The binder covers a patch of β-strands and neighboring loops on an Imm51 family immunity protein from an uncultured Oscillibacter species. The patch has a nonpolar middle, with a lysine on one edge and acidic residues on another. The binder is a 93-residue minibinder that meets this surface with its second and third helices.

Target sequence: MADYVSVFTCKNKVSLMLQASDGTVMALGEKLGALCPDAYMNGYNWEALLRYYLEKHAPDILEGMDPDPEADMYETHWPLTPENEAKAKRFEEIIRSLVEHEEELCRLVQEEGGEIEWD

Starting binder sequence: HREPTPEELARDEARYRRLAVEIEELAAGVARAGNDKAAIEQLQDRLEDLMERIKDANRATDSPEFTRAFMSLFRDLVELARILRELEIRANQ

Predicted structure:
């Protein structure tokens, strides 16, 4: 089931949630941790990794973003506009692709893990 | 992995049960809201409060089983948020 990432809207915000504790997501997180000791891959680490990824591949998504990570989930928000709804949906699809095609994040963490500000 | 005490498990169970009841009540309210804008807004406020309380419960538990249970409740709230958004759009037409 691909419910580990969701986009939803409430009041004046559009939000994205990635469940770091989901079994599929955890399996990838464990692989990343084996490749890079700092990649503990809780919600805080997912926020750091995804920020690094977006800075390189889709920096427009970061504009207006207000991250709110937790230990078991990564959550982020934008003000509700059609543009930001589209950003959230694009980000959801990016995350699904990264989880479904693990090789990209594994390579990123192996080669650039030392440049990521994990936290 | 540290085993939770009986007191910790009882606290987690009480929190889970209370949140589950409140989410059922929220779902019933969503089902009755129709195009009542004031009701929709009040339900959205309650939904945001419940999401924060689930995060609080999740931060407080040491039990992987209750972590999964609280996250399941969070996903229920995500679905209710989607329904409320649809109602809000229709009410604003």
């Amino acid at each position: 089931m691909a419910d580990y990432v969701s986009v939803f809207t409430c009041k004046n915000k559009v939000s994205l949630m990635l469940q770091a504790s989901d079994g599929t997501v955890m399996a990838l997180g464990e692989k990343l941790g084996a490749l890079c000791p700092d990649a503990y891959m809780n919600g805080y680490n997912w926020e750091a990794l995804l920020r690094y990824y977006l800075e390189k591949h889709a920096p427009d998504i970061l504009e207006g973003m207000d991250p709110d990570p937790e230990a078991d989930m990564y959550e982020t928000h934008w003000p509700l506009t059609p543009e930001n709804e589209a950003k959230a949906k694009r980000f959801e699809e990016i995350i699904r692709s990264l989880v479904e095609h693990e090789e990209e994040l594994c390579r990123l963490v192996q080669e650039e893990g030392g440049e990521i500000e994990w936290d | 992995h540290r085993e939770p005490t009986p007191e910790e498990l009882a606290r987690d169970e009480a929190r889970y049960r209370r949140l589950a009841v409140e989410i059922e009540e929220l779902a019933a309210g969503v089902a009755r809201a129709g195009n009542d804008k004031a009701a929709i807004e009040q339900l959205q406020d309650r939904l945001e409060d419940l999401m924060e309380r689930i995060k609080d419960a999740n931060r407080a538990t040491d039990s992987p089983e209750f972590t999964r249970a609280f996250m399941s409740l969070f996903r229920d709230l995500v679905e209710l948020a989607r329904i409320l958004r649809e109602l809000e759009i229709r009410a604003n037409q």

At the start, binder Met51, Val78 and Ala81 gather around target Phe8, while binder Met71 and Phe74 rest on target Met73. Helix 2 adds salt bridges to target Lys11, Asp68, Glu70 and Glu75. Each step makes one mutation in the running best, which is initially the starting design. All structures and effects on binding described here are computed predictions, not laboratory measurements.

## Step 1: Ala81Leu

What does Ala81Leu do to affinity for the target? It reduces predicted affinity, so alanine stays.

On helix 3, Ala81 sits against target Phe8. Leucine keeps that contact and reaches target Cys10, but elsewhere binder Lys55 loses its salt bridge to target Asp68, and binder Thr67 and Phe74 leave target Asp72 and Met73, respectively. The extra bulk may shift how the helices sit.

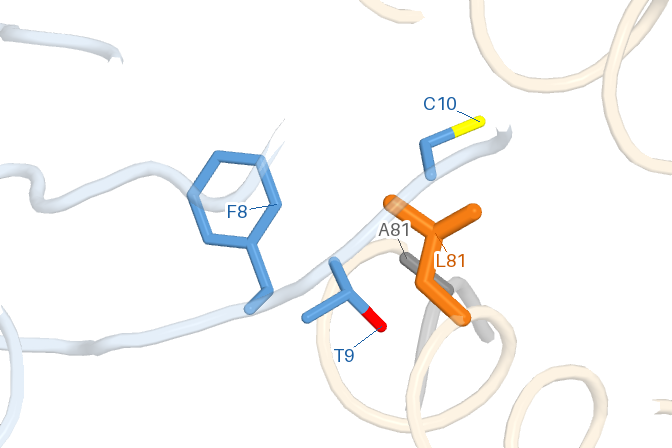
Ala81Leu, with the old side chain in gray, the new one in orange, and target Phe8, Thr9 and Cys10 in blue. Each close-up shows one of several predicted models, with close polar atoms joined by dashes; the text goes by what most predictions agree on, which may be fewer bonds.

## Step 2: Arg85Thr

Is Arg85Thr positive, negative or null for affinity? Negative, the prediction says, and arginine is retained.

Arg85, late in binder helix 3, lies against target Thr9. Threonine instead hydrogen-bonds to that residue's backbone and side chain, and binder Met71 gains contact with target Asp72. The new bonds apparently do not make up for losing arginine's long, charged side chain.

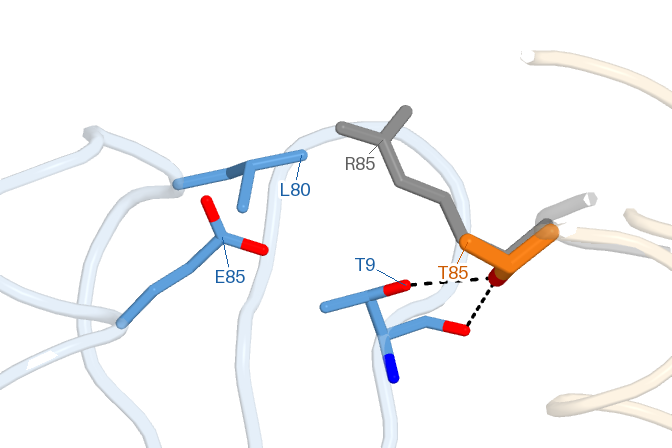
Arg85Thr beside target Thr9, Leu80 and Glu85.

## Step 3: Met71Glu

Is the Met71Glu variant affinity-enhancing, affinity-reducing or neutral? It is modelled as affinity-reducing and is set aside.

Met71 on helix 3 rests on target Gln19 and Met73. Glutamate hydrogen-bonds to target Gln19 and Ser21, but gives up Met73 and brings a negative charge close to target Asp72. Lost nonpolar contact and charge repulsion probably outweigh the added bonds.

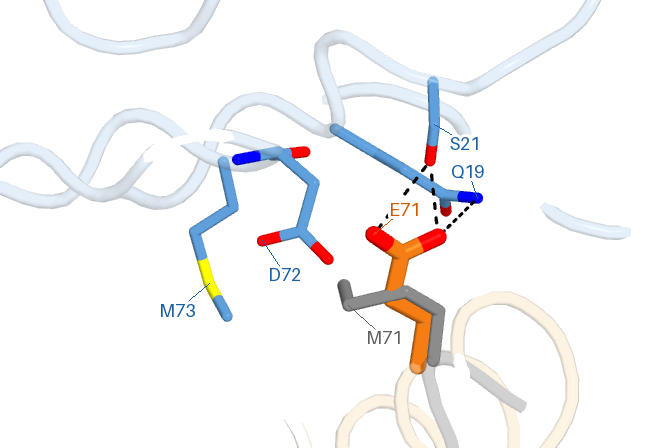
Met71Glu among target Gln19, Ser21, Asp72 and Met73.

## Step 4: Asn58Leu

Would you keep the Asn58Leu variant or drop it? Keep it; predicted binding improves, and it becomes the running best.

Asn58 on helix 2 hydrogen-bonds to target Asp72. Leucine only grazes target Asp72 and Met73, and binder Thr67 loses its close contact with Asp72. These contacts do not explain the gain. Leucine favors helices more than asparagine does, so it may steady the binder itself.

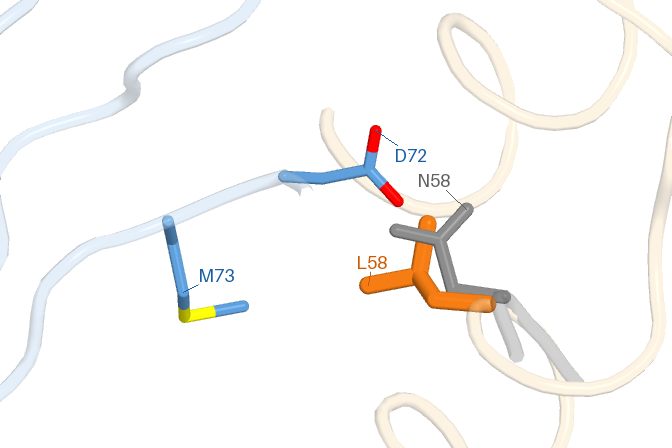
Asn58Leu near target Asp72 and Met73.

## Step 5: Val78Phe

Is the Val78Phe variant a stronger or weaker binder than the running best? Much weaker, by prediction, so valine remains.

Val78 on helix 3 meets target Phe8. Phenylalanine spreads across target Ser6, Phe8 and Met17, while binder Arg82 loses its hydrogen bond to the backbone of target Val7 and binder Glu41 loses its salt bridge to target Lys11. The ring is plausibly too large to fit without displacing its neighbors.

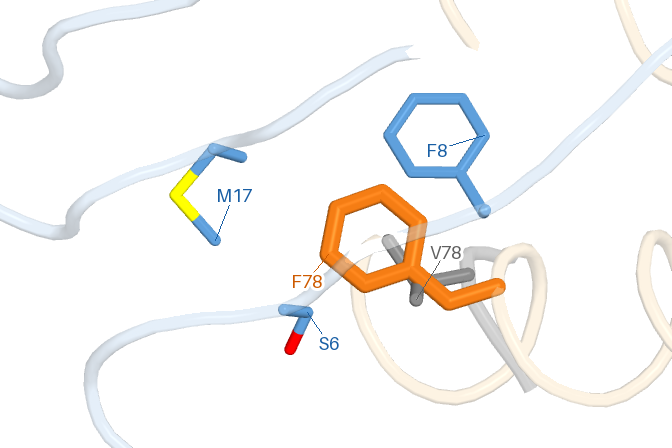
Val78Phe with target Ser6, Phe8 and Met17.

## Step 6: Met71Ser

What happens to affinity with Met71Ser? It is predicted to fall sharply, and the mutation is discarded.

In the running best, Met71 reaches from helix 3 to target Met17, Gln19 and Met73. Serine merely brushes target Gln19, Ser21 and Asp72. Binder Phe74 picks up target Phe8, but binder Arg85 loses the salt bridge it now makes with target Glu85. Since serine is uncharged, this result and Met71Glu together suggest that methionine's nonpolar reach matters.

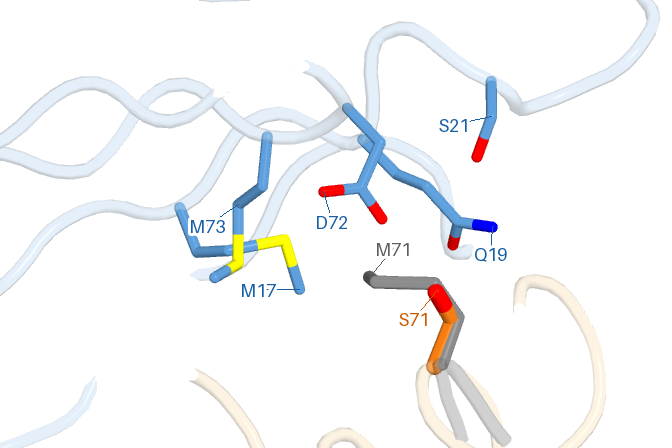
Met71Ser with target Met17, Gln19, Ser21, Asp72 and Met73.

## Step 7: Thr67Tyr

How would you rate Thr67Tyr for affinity: positive, negative or null? Strongly negative in the model, so threonine stays.

Thr67 on helix 3 only skims target Ser21 and Asp72. Tyrosine settles against Asp72, and binder Leu47 gains target Cys10, but binder Met71 comes off target Met73. A large ring at this edge may win local contact at the expense of the neighboring methionine packing.

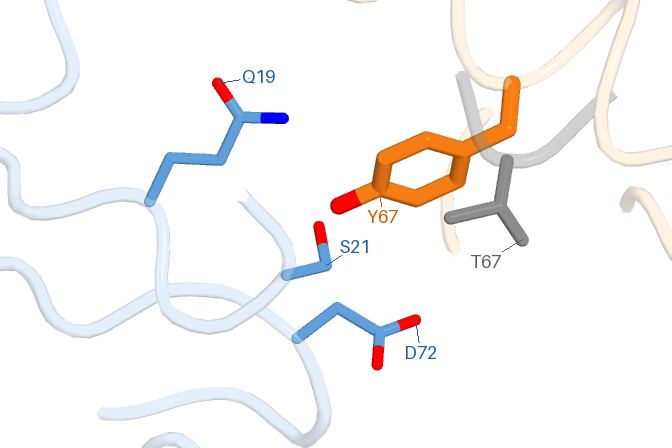
Thr67Tyr beside target Gln19, Ser21 and Asp72.

## Step 8: Arg85Val

Does Arg85Val count as affinity-enhancing, affinity-reducing or neutral? It is computed to be strongly affinity-reducing and is not carried forward.

From helix 3, binder Arg85 touches target Thr9 and forms a salt bridge with target Glu85. Valine preserves the Thr9 contact but has no charge to offer. As with threonine earlier, a short, neutral side chain seems a poor substitute for arginine's reach and charge.

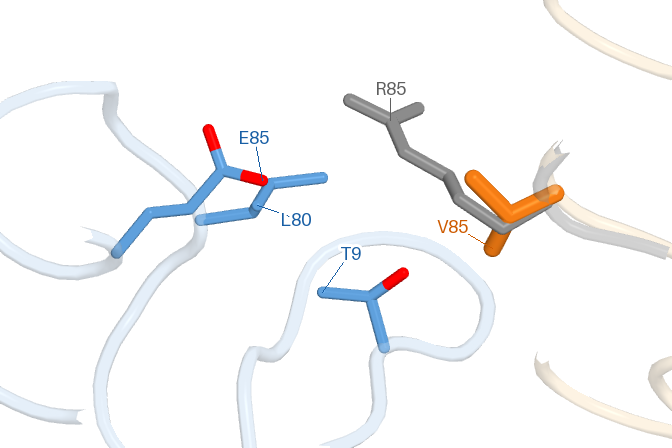
Arg85Val with target Thr9, Leu80 and Glu85.

## Step 9: Ala81Asn

Should the Ala81Asn variant be kept or dropped? Drop it; predicted binding suffers badly.

On helix 3, asparagine trades alanine's contact with target Phe8 for hydrogen bonds to the backbone and side chain of target Thr9. Binder Phe74 gains Phe8, but binder Gln44 leaves target Cys10 and Lys11, and binder Glu41 loses its salt bridge to that lysine. Both a nonpolar and a polar replacement disturb other contacts, which suggests that position 81 needs to stay small.

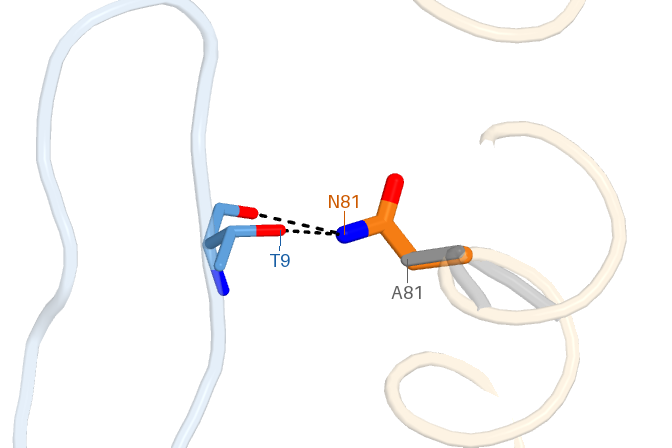
Ala81Asn near target Thr9, with the old binder laid onto the new pose.

## Step 10: Met51Ile

Does the Met51Ile variant bind more strongly or more weakly than the running best? Far more weakly, according to the prediction, so methionine is retained.

Met51 extends from helix 2 onto target Phe8, a ring that isoleucine hardly reaches. Binder Glu52 is no longer close to the like charge of target Asp68, but any relief appears insufficient. Both side chains are nonpolar, so methionine's length and flexibility are the likely difference.

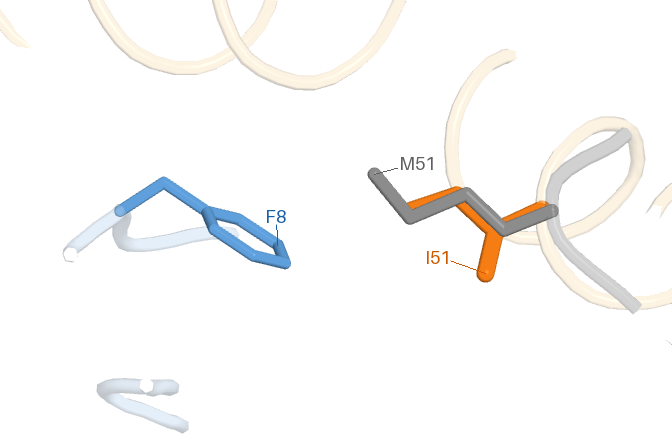
Met51Ile next to target Phe8.

## Step 11: Glu41Asp

What does Glu41Asp do to affinity? It leaves predicted affinity about where it is, and the running best keeps glutamate.

Glu41 on helix 2 forms a salt bridge with target Lys11. Aspartate preserves the bridge and adds a hydrogen bond from its own backbone to that lysine. A flexible lysine on a loop can presumably accommodate either length of acid.

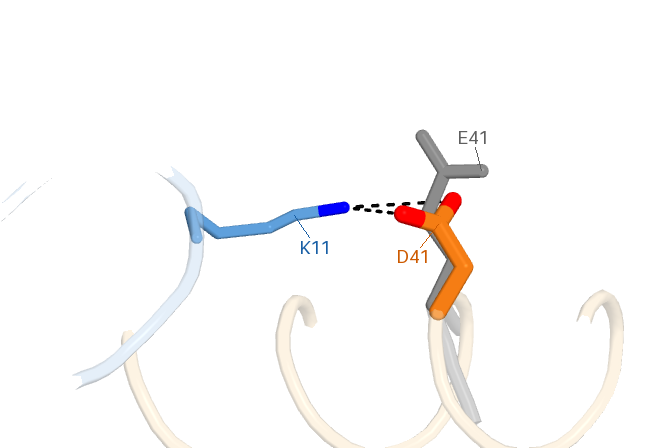
Glu41Asp beside target Lys11.

## Step 12: Arg82Gln

Would you call Arg82Gln positive, negative or null for affinity? Positive, as modelled, and it joins Asn58Leu in the running best.

Arg82 on helix 3 hydrogen-bonds to the backbone of target Val7. Glutamine keeps that bond and also leans on target Phe8. Elsewhere, binder Arg75 gains contact with target Met1 and hydrogen bonds to the backbone of target Ala2. Binder Glu41 loses its bridge to target Lys11, while binder Glu52 is no longer near target Asp68. The shorter, neutral side chain may fit the strand more snugly and let the target's N-terminus approach.

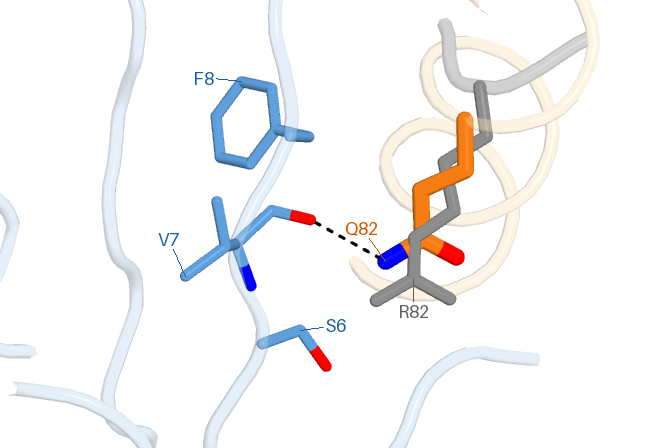
Arg82Gln with target Ser6, Val7 and Phe8.

## Step 13: Gln82Asn

How would you classify Gln82Asn: affinity-enhancing, affinity-reducing or neutral? Affinity-reducing is the prediction, so glutamine stays.

At this helix 3 position, asparagine retains glutamine's contacts with target Val7 and Phe8 and adds a hydrogen bond to the backbone of target Thr9. However, binder Arg75 loses its packing against target Met1 and Met17 and its backbone-to-backbone bond with target Ala2. The shorter amide may pull the helix into a position that suits Arg75 less well.

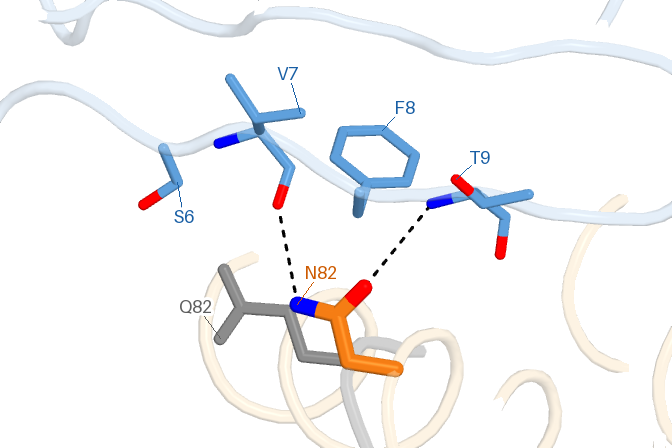
Gln82Asn with target Ser6, Val7, Phe8 and Thr9.

## Step 14: Glu79Leu

Is Glu79Leu one to keep or one to drop? Either would do; predicted binding hardly shifts, and the running best is unchanged.

Glu79 on helix 3 lies against target Met1 and hydrogen-bonds to its backbone. Leucine keeps the packing without the bond, and binder Glu41 regains its salt bridge to target Lys11. These changes may offset each other, or a bond to a chain end may simply be worth little.

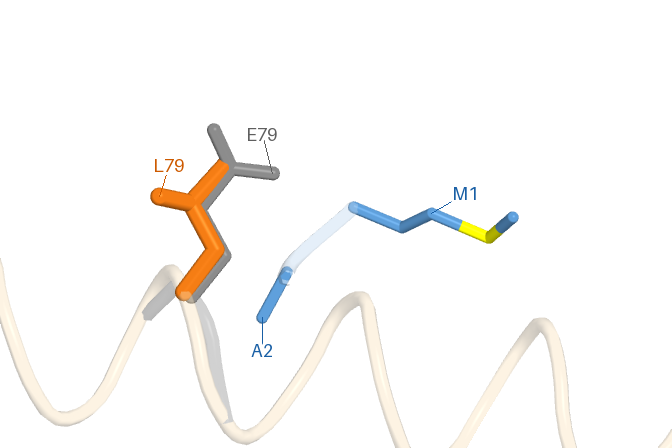
Glu79Leu near target Met1 and Ala2.

## Step 15: Phe74Leu

Is the Phe74Leu variant stronger or weaker than the running best? It is expected to bind more weakly, so phenylalanine remains.

Phe74 on helix 3 sits on target Met17 and Met73, and leucine touches both as well. Around it, binder Met71 loses target Met73, and binder Arg75 loses target Met1 and its backbone-to-backbone bond with target Ala2. New contacts, from binder Arg75 to target Gln19 and binder Val78 to target Met17, seem not to compensate. The broad aromatic ring probably fits the methionines better.

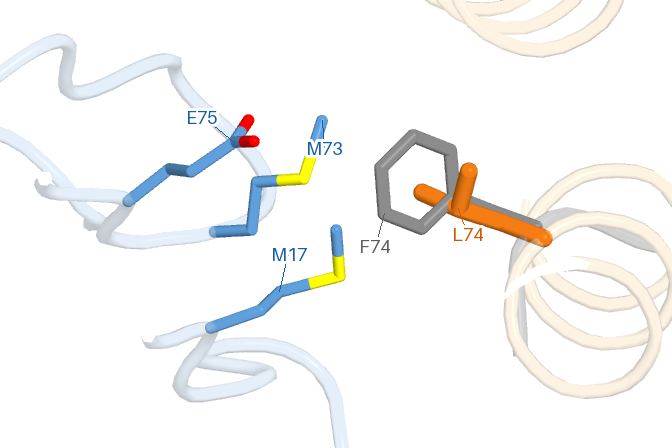
Phe74Leu with target Met17, Met73 and Glu75.

## Step 16: Gln44Met

How does Gln44Met affect affinity for the target? Computed affinity is essentially unchanged, and glutamine stays.

Gln44 on helix 2 lies along target Cys10 and Lys11. Methionine keeps only Cys10, and binder Glu48 also loses contact with Lys11. A more nonpolar partner for the cysteine may balance those losses.

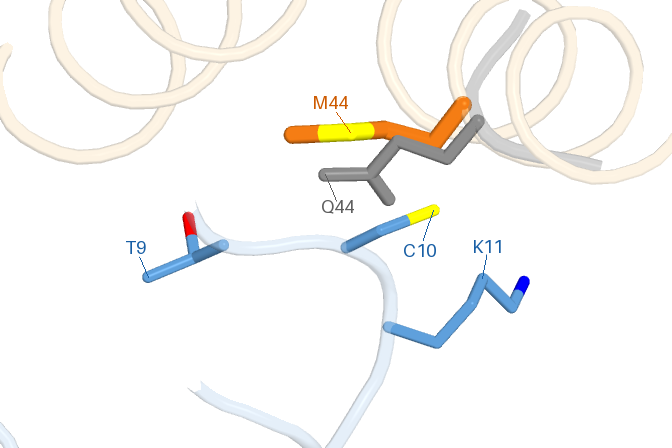
Gln44Met beside target Thr9, Cys10 and Lys11.

## Step 17: Glu79Tyr

Does Glu79Tyr rate as positive, negative or null for affinity? Null, going by the prediction, so it is not adopted.

Like leucine at this helix 3 position, tyrosine rests on target Met1 but lacks glutamate's hydrogen bond to its backbone. Acidic, aliphatic and aromatic side chains all fare alike here, suggesting that the bond is dispensable.

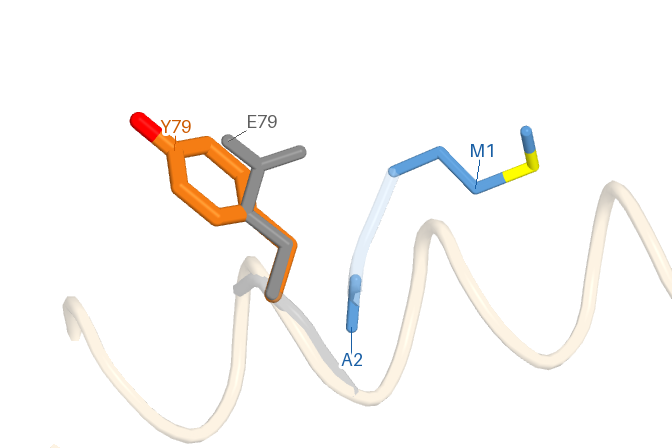
Glu79Tyr near target Met1 and Ala2.

## The overall best and what the target wants

The overall best design carries Asn58Leu and Arg82Gln. It is predicted to bind far better than the starting design, and its interface is modelled with confidence.

Final binder sequence: HREPTPEELARDEARYRRLAVEIEELAAGVARAGNDKAAIEQLQDRLEDLMERIKDALRATDSPEFTRAFMSLFRDLVELAQILRELEIRANQ

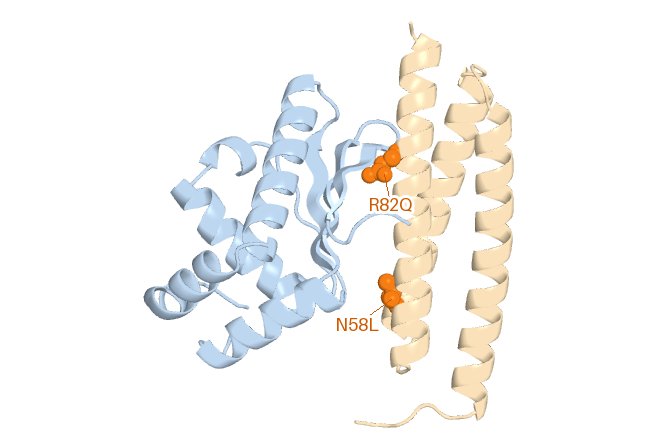
The final complex, with the target in pale blue, the binder in pale orange, and the Asn58Leu and Arg82Gln side chains as orange spheres.

The predictions favor closely fitted nonpolar side chains in the middle of the site. Around target Phe8, that means a long, flexible methionine at binder position 51, a compact valine at 78 and a small alanine at 81. Over the region of target Met17 and Met73, it means methionine at binder position 71 and an aromatic ring at 74. Leucine is preferred to asparagine at binder position 58, although it makes little contact.

Toward the edges, the predictions favor glutamine at binder position 82, bonded to the backbone of target Val7, and a long, positive arginine at 85, reaching target Thr9, Leu80 and Glu85. Binder Asp45, Lys55, Arg59 and Arg75 all pair with opposite charges on the target, and Arg75 also engages its N-terminus, though no mutation tests these residues. Binder positions 41, 44 and 79 tolerate the replacements tried.

The predictions argue against adding bulk at binder positions 67, 78 and 81, shortening the reach at 51, 74 and 85, and putting a small or acidic residue at 71. They also advise against trading good packing for extra hydrogen bonds: a new contact is best judged together with whatever the rest of the interface gives up.